# Reading the surface of Treponema CcmA with a nanobody

An arginine sits on a strand of CcmA, a cell shape protein from Treponema, with isoleucines and acidic loops around it. Our starting nanobody lays its CDR3 loop over this arginine and its CDR2 loop on a neighboring hydrophobic patch.

Target: MAFKIDDISINTIIGGGSAIQGNIKVNGFVRVDGDIDGNLDTDGNIIIGENARIRGNVNAKAIIVGGIILGDVFANESVKLLSKAAVVGDIVTHKVQIDDNALFHGNCIAVKDDEEYTRLSSEFLQSKAIKQKAAL

Starting nanobody: QVQLQESGGGLVQAGGSLRLSCAASGSNTSDLSMGWYRQAPGKEREQVAGIITEGFTGYADSVKGRFTISRDNDTVYLQMNSLKPEDTAVYYCAARDILLPYYSDTDPYWGQGTQVTVSS

Predicted starting complex, target first:
């Protein structure tokens, strides 16, 4: 008998073996088991499975990372890095948890409320864009 | 290997409360989604509630507002309030590695079950 995440309604599933080039904006809960080269944005939660590889920014309410993200992670409620996760980039969130053996290289900006999150995530993204253009 | 140990079942009058516990042990228990299923006599086993971590919870419609799932490290709790006779069932703890692909055909780990009986 297979166990699935129960009544949590997953709106979008990117299955194993999939590869998407481009930005994804959806509503609701997203499960990613494939590869994405681009940004992933949702108003709901995201789970990144152990085989998933994302090059780009990830923006959600709460994010659980089990795979690889090369880019920044924005979640106003929480970010959790599971044991096989790797994130190279910055995390902006209210709460962060990094499990044993997870790999993280970057800044972690913990915010106190939704207003601060919105302001800091905007400023942080804008600051990054300016630096990237200037680095040449 | 993951092992699940359940507790907290019993007999209670309608309108009452019970709290079920499920302790996970073994390797990589922090990567588990955990939850509760129930099975009444003559019925199919149905999922009641699930949790990965704070903010990643879900409930069957029949228990929303009455049951609350929570997690403290490797122990998952199901607080059952306003119990009804139709909540009578064997309640099973279950766990699955959330790192495995969503469509993976991997059986979950199961507990032994704990009886909940709600008398009117």
């Amino acid at each position: 008998m297979a166990f699935k995440i129960d009544d949590i309604s997953i709106n979008t599933i990117i299955g194993g073996g999939s590869a998407i080039q481009g930005n994804i904006k959806v509503n609701g809960f997203v499960r990613v088991d494939g590869d994405i080269d681009g940004n992933l944005d949702t108003d709901g939660n995201i789970i990144i499975g152990e085989n998933a590889r994302i090059r780009g920014n990830v923006n959600a309410k709460a994010i659980i990372v089990g795979g690889i993200i090369l880019g920044d992670v924005f979640a106003n409620e929480s970010v959790k890095l599971l044991s096989k996760a790797a994130v190279v980039g910055d995390i902006v969130t209210h709460k962060v948890q990094i499990d044993d053996n997870a790999l993280f290289h970057g800044n972690c900006i913990a915010v106190k409320d939704d207003e601060e999150y919105t302001r800091l995530s905007s400023e942080f993204l804008q600051s990054k864009a300016i630096k990237q253009k200037a680095a040449l | 290997q993951v092992q699940l140990q359940e507790s907290g079942g019993g007999l209670v009058q309608a309108g009452g409360s019970l709290r079920l516990s499920c302790a996970a042990s073994g390797s990589n228990t922090s990567d588990l989604s955990m939850g509760w299923y129930r099975q009444a006599p003559g019925k199919e086993r149905e999922q009641v509630a699930g949790i990965i971590t704070e903010g990643f919870t879900g409930y069957a419609d029949s228990v929303k507002g009455r049951f609350t799932i929570s997690r403290d490290n490797d122990t998952v709790y199901l607080q059952m309030n306003s119990l009804k006779p139709e909540d009578t069932a064997v309640y099973y703890c279950a766990a699955r590695d959330i790192l495995l692909p969503y469509y993976s055909d991997t059986d979950p780990y199961w507990g032994q079950g704990t009886q909940v009986t709600v008398s009117s």

All structures and outcomes here come from computational predictions of the interface, not from measurements. Numbering is sequential along each chain. Each mutant is compared with the parent, the best design so far. Swapped residues belong to the nanobody, and the residues they touch belong to the target.

## 1. S30N and L100K

Ser30 in CDR1 hydrogen bonds to Asp99, and the backbone of Leu100 in CDR3 bonds to that arginine, Arg31. Affinity probably rises, and this mutant becomes the parent. Asn30 only brushes the target, while Lys100 keeps the backbone bond and forms a salt bridge with Glu50. That pairing plausibly outweighs repulsion from nearby Lys84.

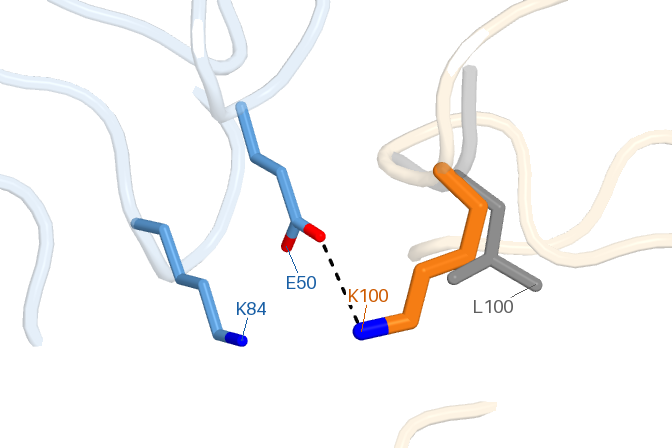
L100K beside Glu50 and Lys84, with the old side chain gray, the new one orange and the target blue. Here and below, any dashes link polar atoms that lie close in one sampled model; the description keeps to bonds found in a majority of the models.

## 2. A94V and R96K

In CDR3, Ala94 grazes Ile5, while Arg96 pairs with Asp6 near the positive Lys4 and Arg31. The predicted grip is about the same, so the parent stays. Both new side chains rest against Phe3, perhaps offsetting the lost salt bridge.

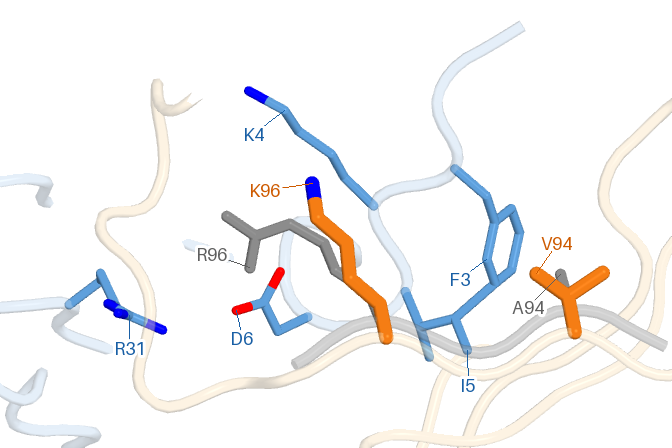
A94V and R96K near the target's Phe3, Lys4 and Asp6.

## 3. N30W and S104P

Asn30 lightly touches Lys80, Leu82 and Asp99, and the backbone of CDR3's Ser104 bonds to Lys4. Binding is presumably reduced. Trp30 makes fuller contact, but Pro104 loses its bond, as does the nanobody's Gly55 with Asn45. Those losses may outweigh the added packing.

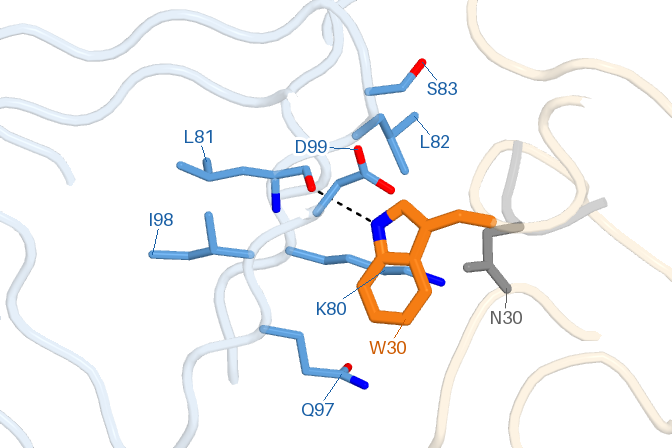
N30W among the target's Lys80, Leu82, Gln97 and Asp99.

## 4. L99F and Y103F

CDR3's Leu99 nestles among Glu50, Gly66, Leu82 and Lys84, bonding backbone to backbone with Glu50. Tyr103 leans on Ile13. Affinity probably sinks far below the parent's. Phe103 still meets Ile13, and Phe99 keeps its neighbors but loses the backbone bond. The ring may displace the loop, though either swap could be responsible.

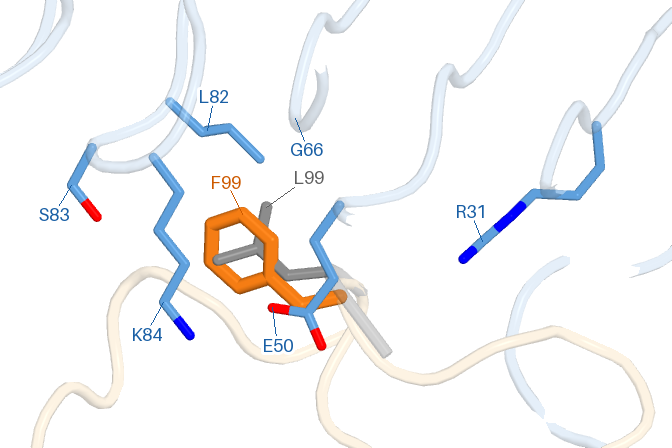
L99F beside the target's Glu50, Gly66, Leu82 and Lys84.

## 5. G58N and I98Y

Gly58 in CDR2 skims Ile8, while Ile98 in CDR3 rests on Leu82 and bonds to Arg31 through its backbone. This mutant is predicted to grip worse. Asn58 settles against Ile8 and Tyr98 reaches Asp6, Ile47 and Ile64, but the nanobody's Asp31 loses its hydrogen bond to Ser83. The larger ring may nudge neighboring loops aside.

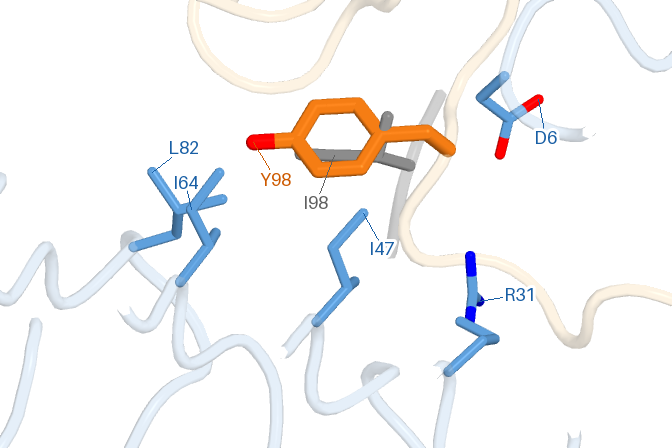
I98Y with the target's Asp6, Arg31, Ile47, Ile64 and Leu82.

## 6. M34F and I98R

Met34 in CDR1 has slight contact with Ile5, and Ile98 sits against Leu82. Binding is presumably much reduced. The complex cannot be modelled reliably, so no contacts explain the drop. Arginine would plausibly be unwelcome between greasy Leu82 and positive Arg31.

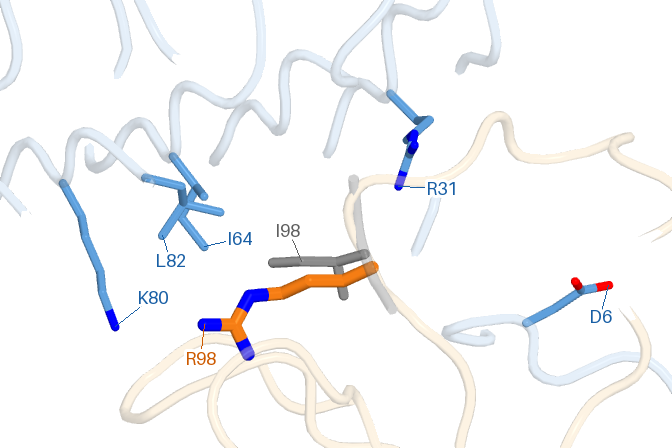
I98R near the target's Arg31, Ile64 and Leu82.

## 7. T53E and S104D

Thr53 in CDR2 grazes Ile64, and Ser104 has its backbone bond to Lys4. Affinity probably stays level, and the parent is kept. Glu53 gains a salt bridge with Lys80 while Asp104 loses the backbone bond, possibly an even trade.

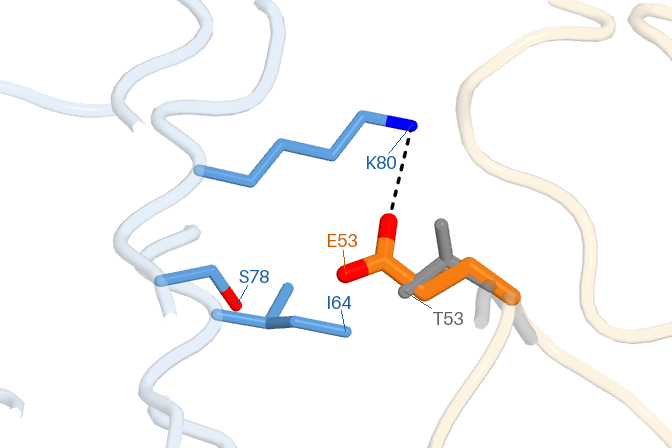
T53E beside the target's Ile64, Ser78 and Lys80.

## 8. P101Y and S104D

Pro101 in CDR3 lies against Asp33, and Ser104 again starts out bonded to Lys4. The modelled grip is worse. The nanobody shifts, Tyr101 lands on Phe3, and Asp104 has no lasting contact. Since S104D was tolerated alongside T53E, the tyrosine is the likelier cause.

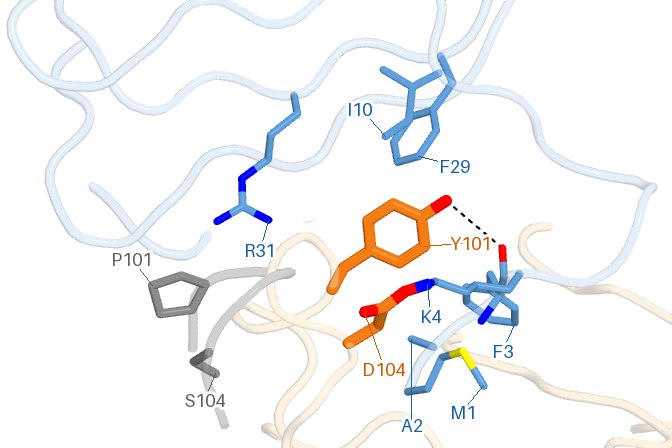
P101Y and S104D near the target's Phe3, Lys4 and Arg31, with the old binder overlaid on the new pose.

## 9. I52Y and L99E

CDR2's Ile52 touches Ile47 and Ile64, and Leu99 occupies its niche beside Glu50. Binding is presumably maintained, and the parent stays. Tyr52 adds contact with Phe29 and a hydrogen bond to Asp7. Glu99 loses packing and faces Glu50's like charge, yet keeps the backbone bond that Phe99 lost. That bond may matter more than the side chain.

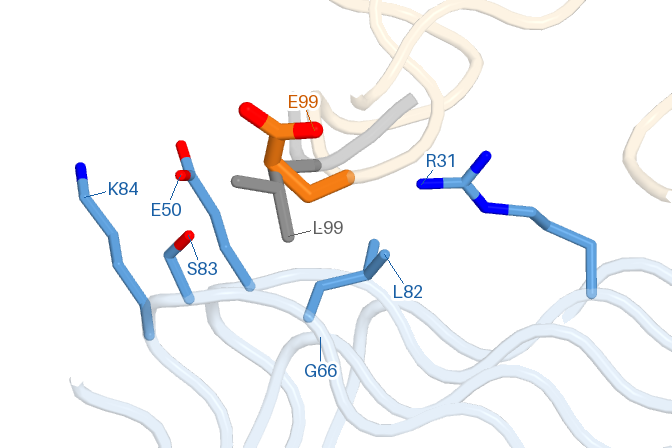
L99E near the target's Arg31, Glu50 and Leu82.

## 10. T57I and P101D

Thr57 in CDR2 has no consistent partner, and Pro101 rests on Asp33. Affinity probably climbs, making this the new parent. Ile57 just reaches Ile5 and Asp7. Asp101 hydrogen bonds to Asn51, which may compensate for sitting beside the equally negative Asp33. The nanobody's framework Gln47 also gains a bond to the Lys4 backbone.

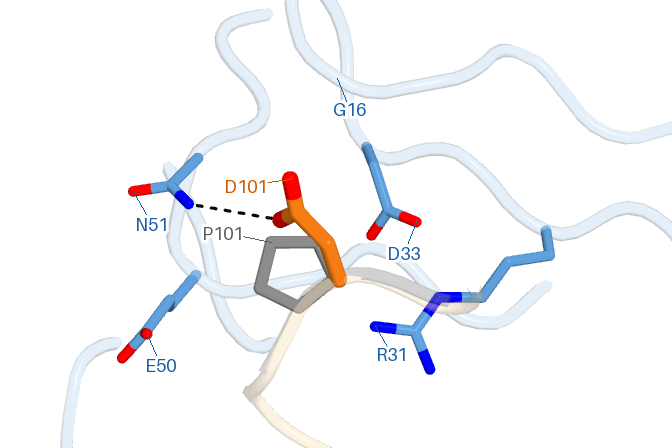
P101D beside the target's Asp33 and Asn51.

## 11. M34N and G55M

Met34 now brushes Phe3, and Gly55 in CDR2 bonds to Asn45 through its backbone. The predicted grip weakens. Asn34 loses touch with the target, and Met55 meets Ala62, Ile64 and Ser78 but gives up the bond. Glycine's flexibility may be what permits it.

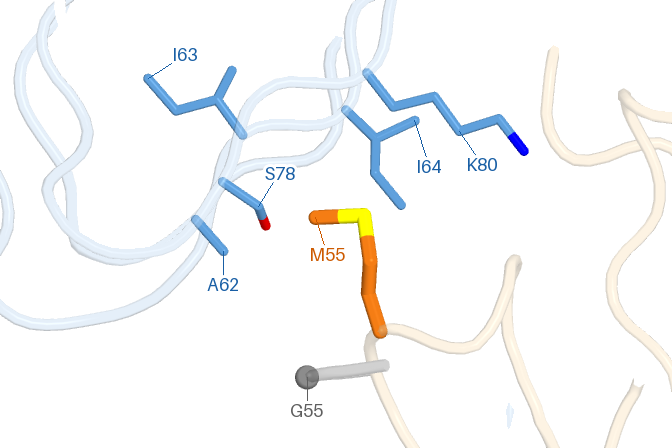
G55M against the target's Ala62, Ile64 and Ser78.

## 12. F56A and D101F

CDR2's Phe56 sits among Phe29, Asn45, Ile47, Ala62 and Ile64, while Asp101 bonds to Asn51. Binding is presumably reduced sharply. The nanobody moves, and both new residues make only glancing contact. Vacating a hydrophobic patch and removing a polar bond probably both hurt.

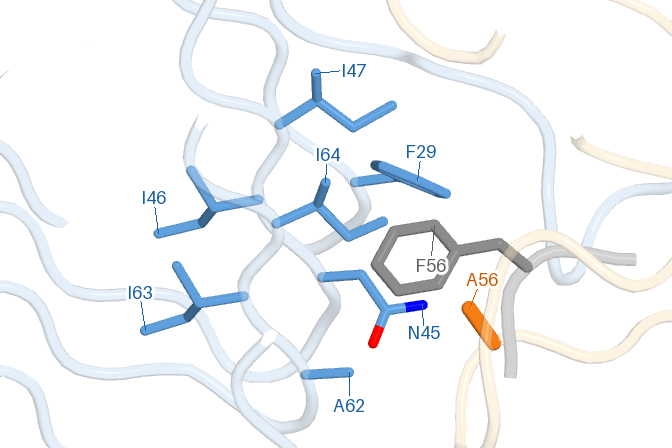
F56A at the target's Phe29, Ile47, Ala62 and Ile64.

## 13. R96W and Y102L

Arg96 now touches Met1. CDR3's Tyr102 covers Ile10, Ile13 and Arg31, with a backbone bond to Asp33. Affinity probably falls below the parent's. Trp96 scarcely meets Met1, Leu102 loses Ile13 and Asp33, and backbone bonds from nanobody positions 98 and 99 disappear. The tyrosine may help hold the whole loop in place.

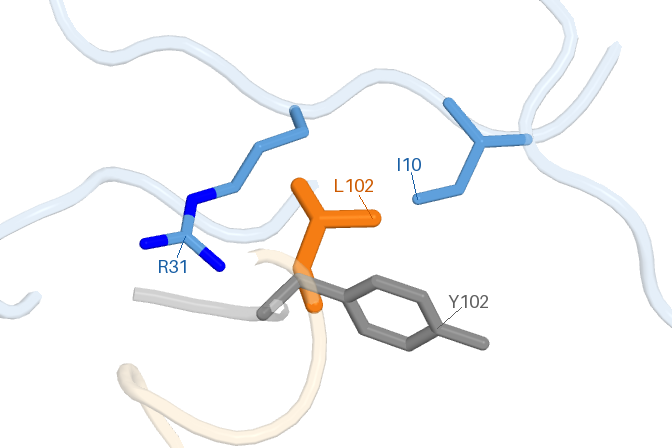
Y102L near the target's Ile10 and Arg31, with the old binder overlaid on the new pose.

## 14. F56M and Y102E

Phe56 fills the patch around Ile47 and Ile64, and Tyr102 spans Ile10, Ile13 and Arg31. This mutant is expected to grip far worse. Met56 keeps much of the patch but misses Ile47. Glu102 stays with Arg31 and Asp33 but leaves both isoleucines. Lost hydrophobic contact is the likely cost.

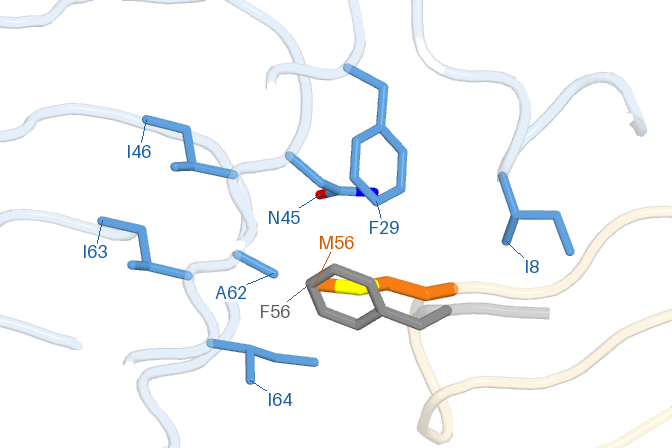
F56M among the target's Phe29, Asn45, Ala62 and Ile64.

## 15. G35N and D101R

Gly35 in CDR1 skims Phe3, and Asp101 sits beside Asp33, bonded to Asn51. Binding is presumably greatly reduced. No trustworthy pose emerges, leaving the cause open. Arginine might complement Asp33, but it is long and would also approach Arg31.

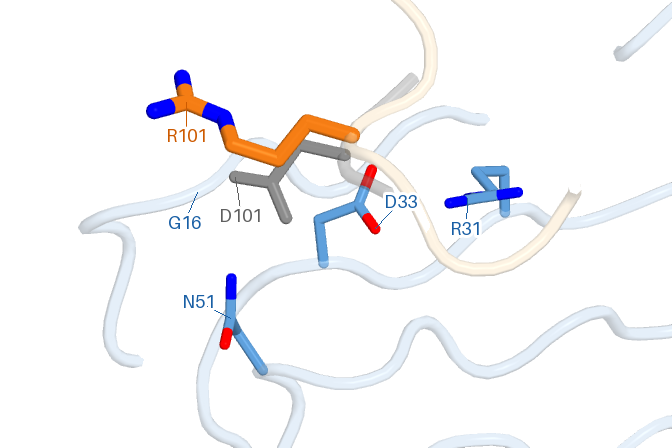
D101R near the target's Arg31, Asp33 and Asn51.

## 16. F56S and D101E

Phe56 lies in its hydrophobic patch, and Asp101 links to Asn51. Affinity probably drops below the parent's. Glu101 preserves that link, while Ser56 merely grazes Asn45, which points to the missing ring. The drop is smaller than with F56A and D101F, perhaps because the Asn51 bond survives.

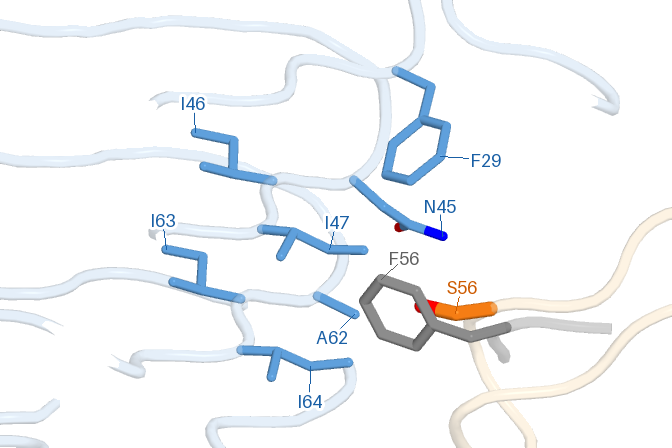
F56S facing the target's Phe29, Asn45, Ile47 and Ile64.

## 17. I57V and I98V

Ile57 lightly touches Ile5 and Asp7, while Ile98 meets Leu82 and bonds to Arg31. The predicted grip improves, and this mutant becomes the parent. Both valines keep the same partners, so the contacts do not explain the gain. Slightly smaller side chains may simply fit more easily.

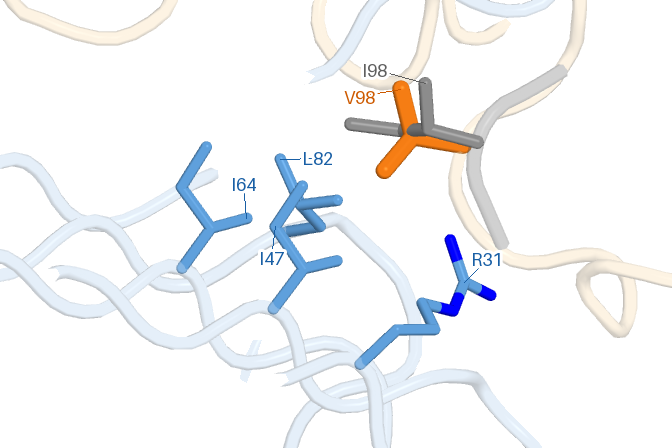
I98V with the target's Arg31, Ile47, Ile64 and Leu82.

## What this target wants

Mutant 17 is the best design overall, carrying S30N, T57V, I98V, L100K and P101D. Its interface is modelled with confidence, and its predicted binding is far better than the starting nanobody's.

Final nanobody: QVQLQESGGGLVQAGGSLRLSCAASGSNTNDLSMGWYRQAPGKEREQVAGIITEGFVGYADSVKGRFTISRDNDTVYLQMNSLKPEDTAVYYCAARDVLKDYYSDTDPYWGQGTQVTVSS

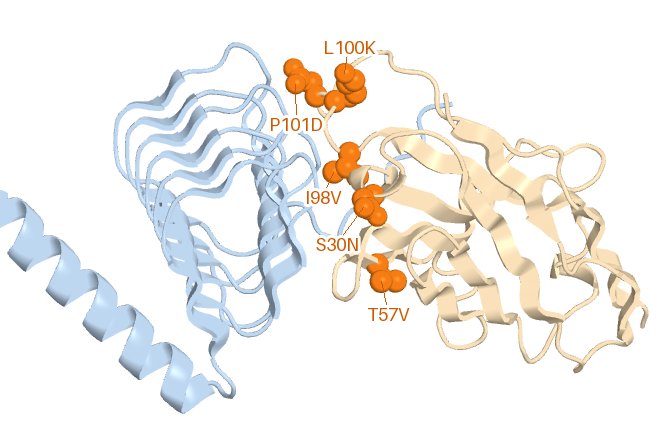
The final complex, with the target pale blue, the nanobody pale orange and side chains that differ from the start as orange spheres.

The predictions favor two aromatic anchors on the nanobody: Phe56 in the target's patch of Phe29, Ile47, Ala62 and Ile64, and Tyr102 across Ile13 and Arg31. Next to the first, Gly55 keeps its backbone bond to Asn45.

Along CDR3, they favor a small branched side chain at 98 against Leu82, a residue at 99 that preserves the backbone bond to Glu50, lysine at 100 to pair with Glu50, and aspartate at 101 to reach Asn51.

Because the swaps come in pairs, individual effects remain inferences. Still, the predictions argue against replacing either anchor, placing rings at 98, 99 or 101, putting arginine at 98 or 101, and trading backbone hydrogen bonds for extra bulk.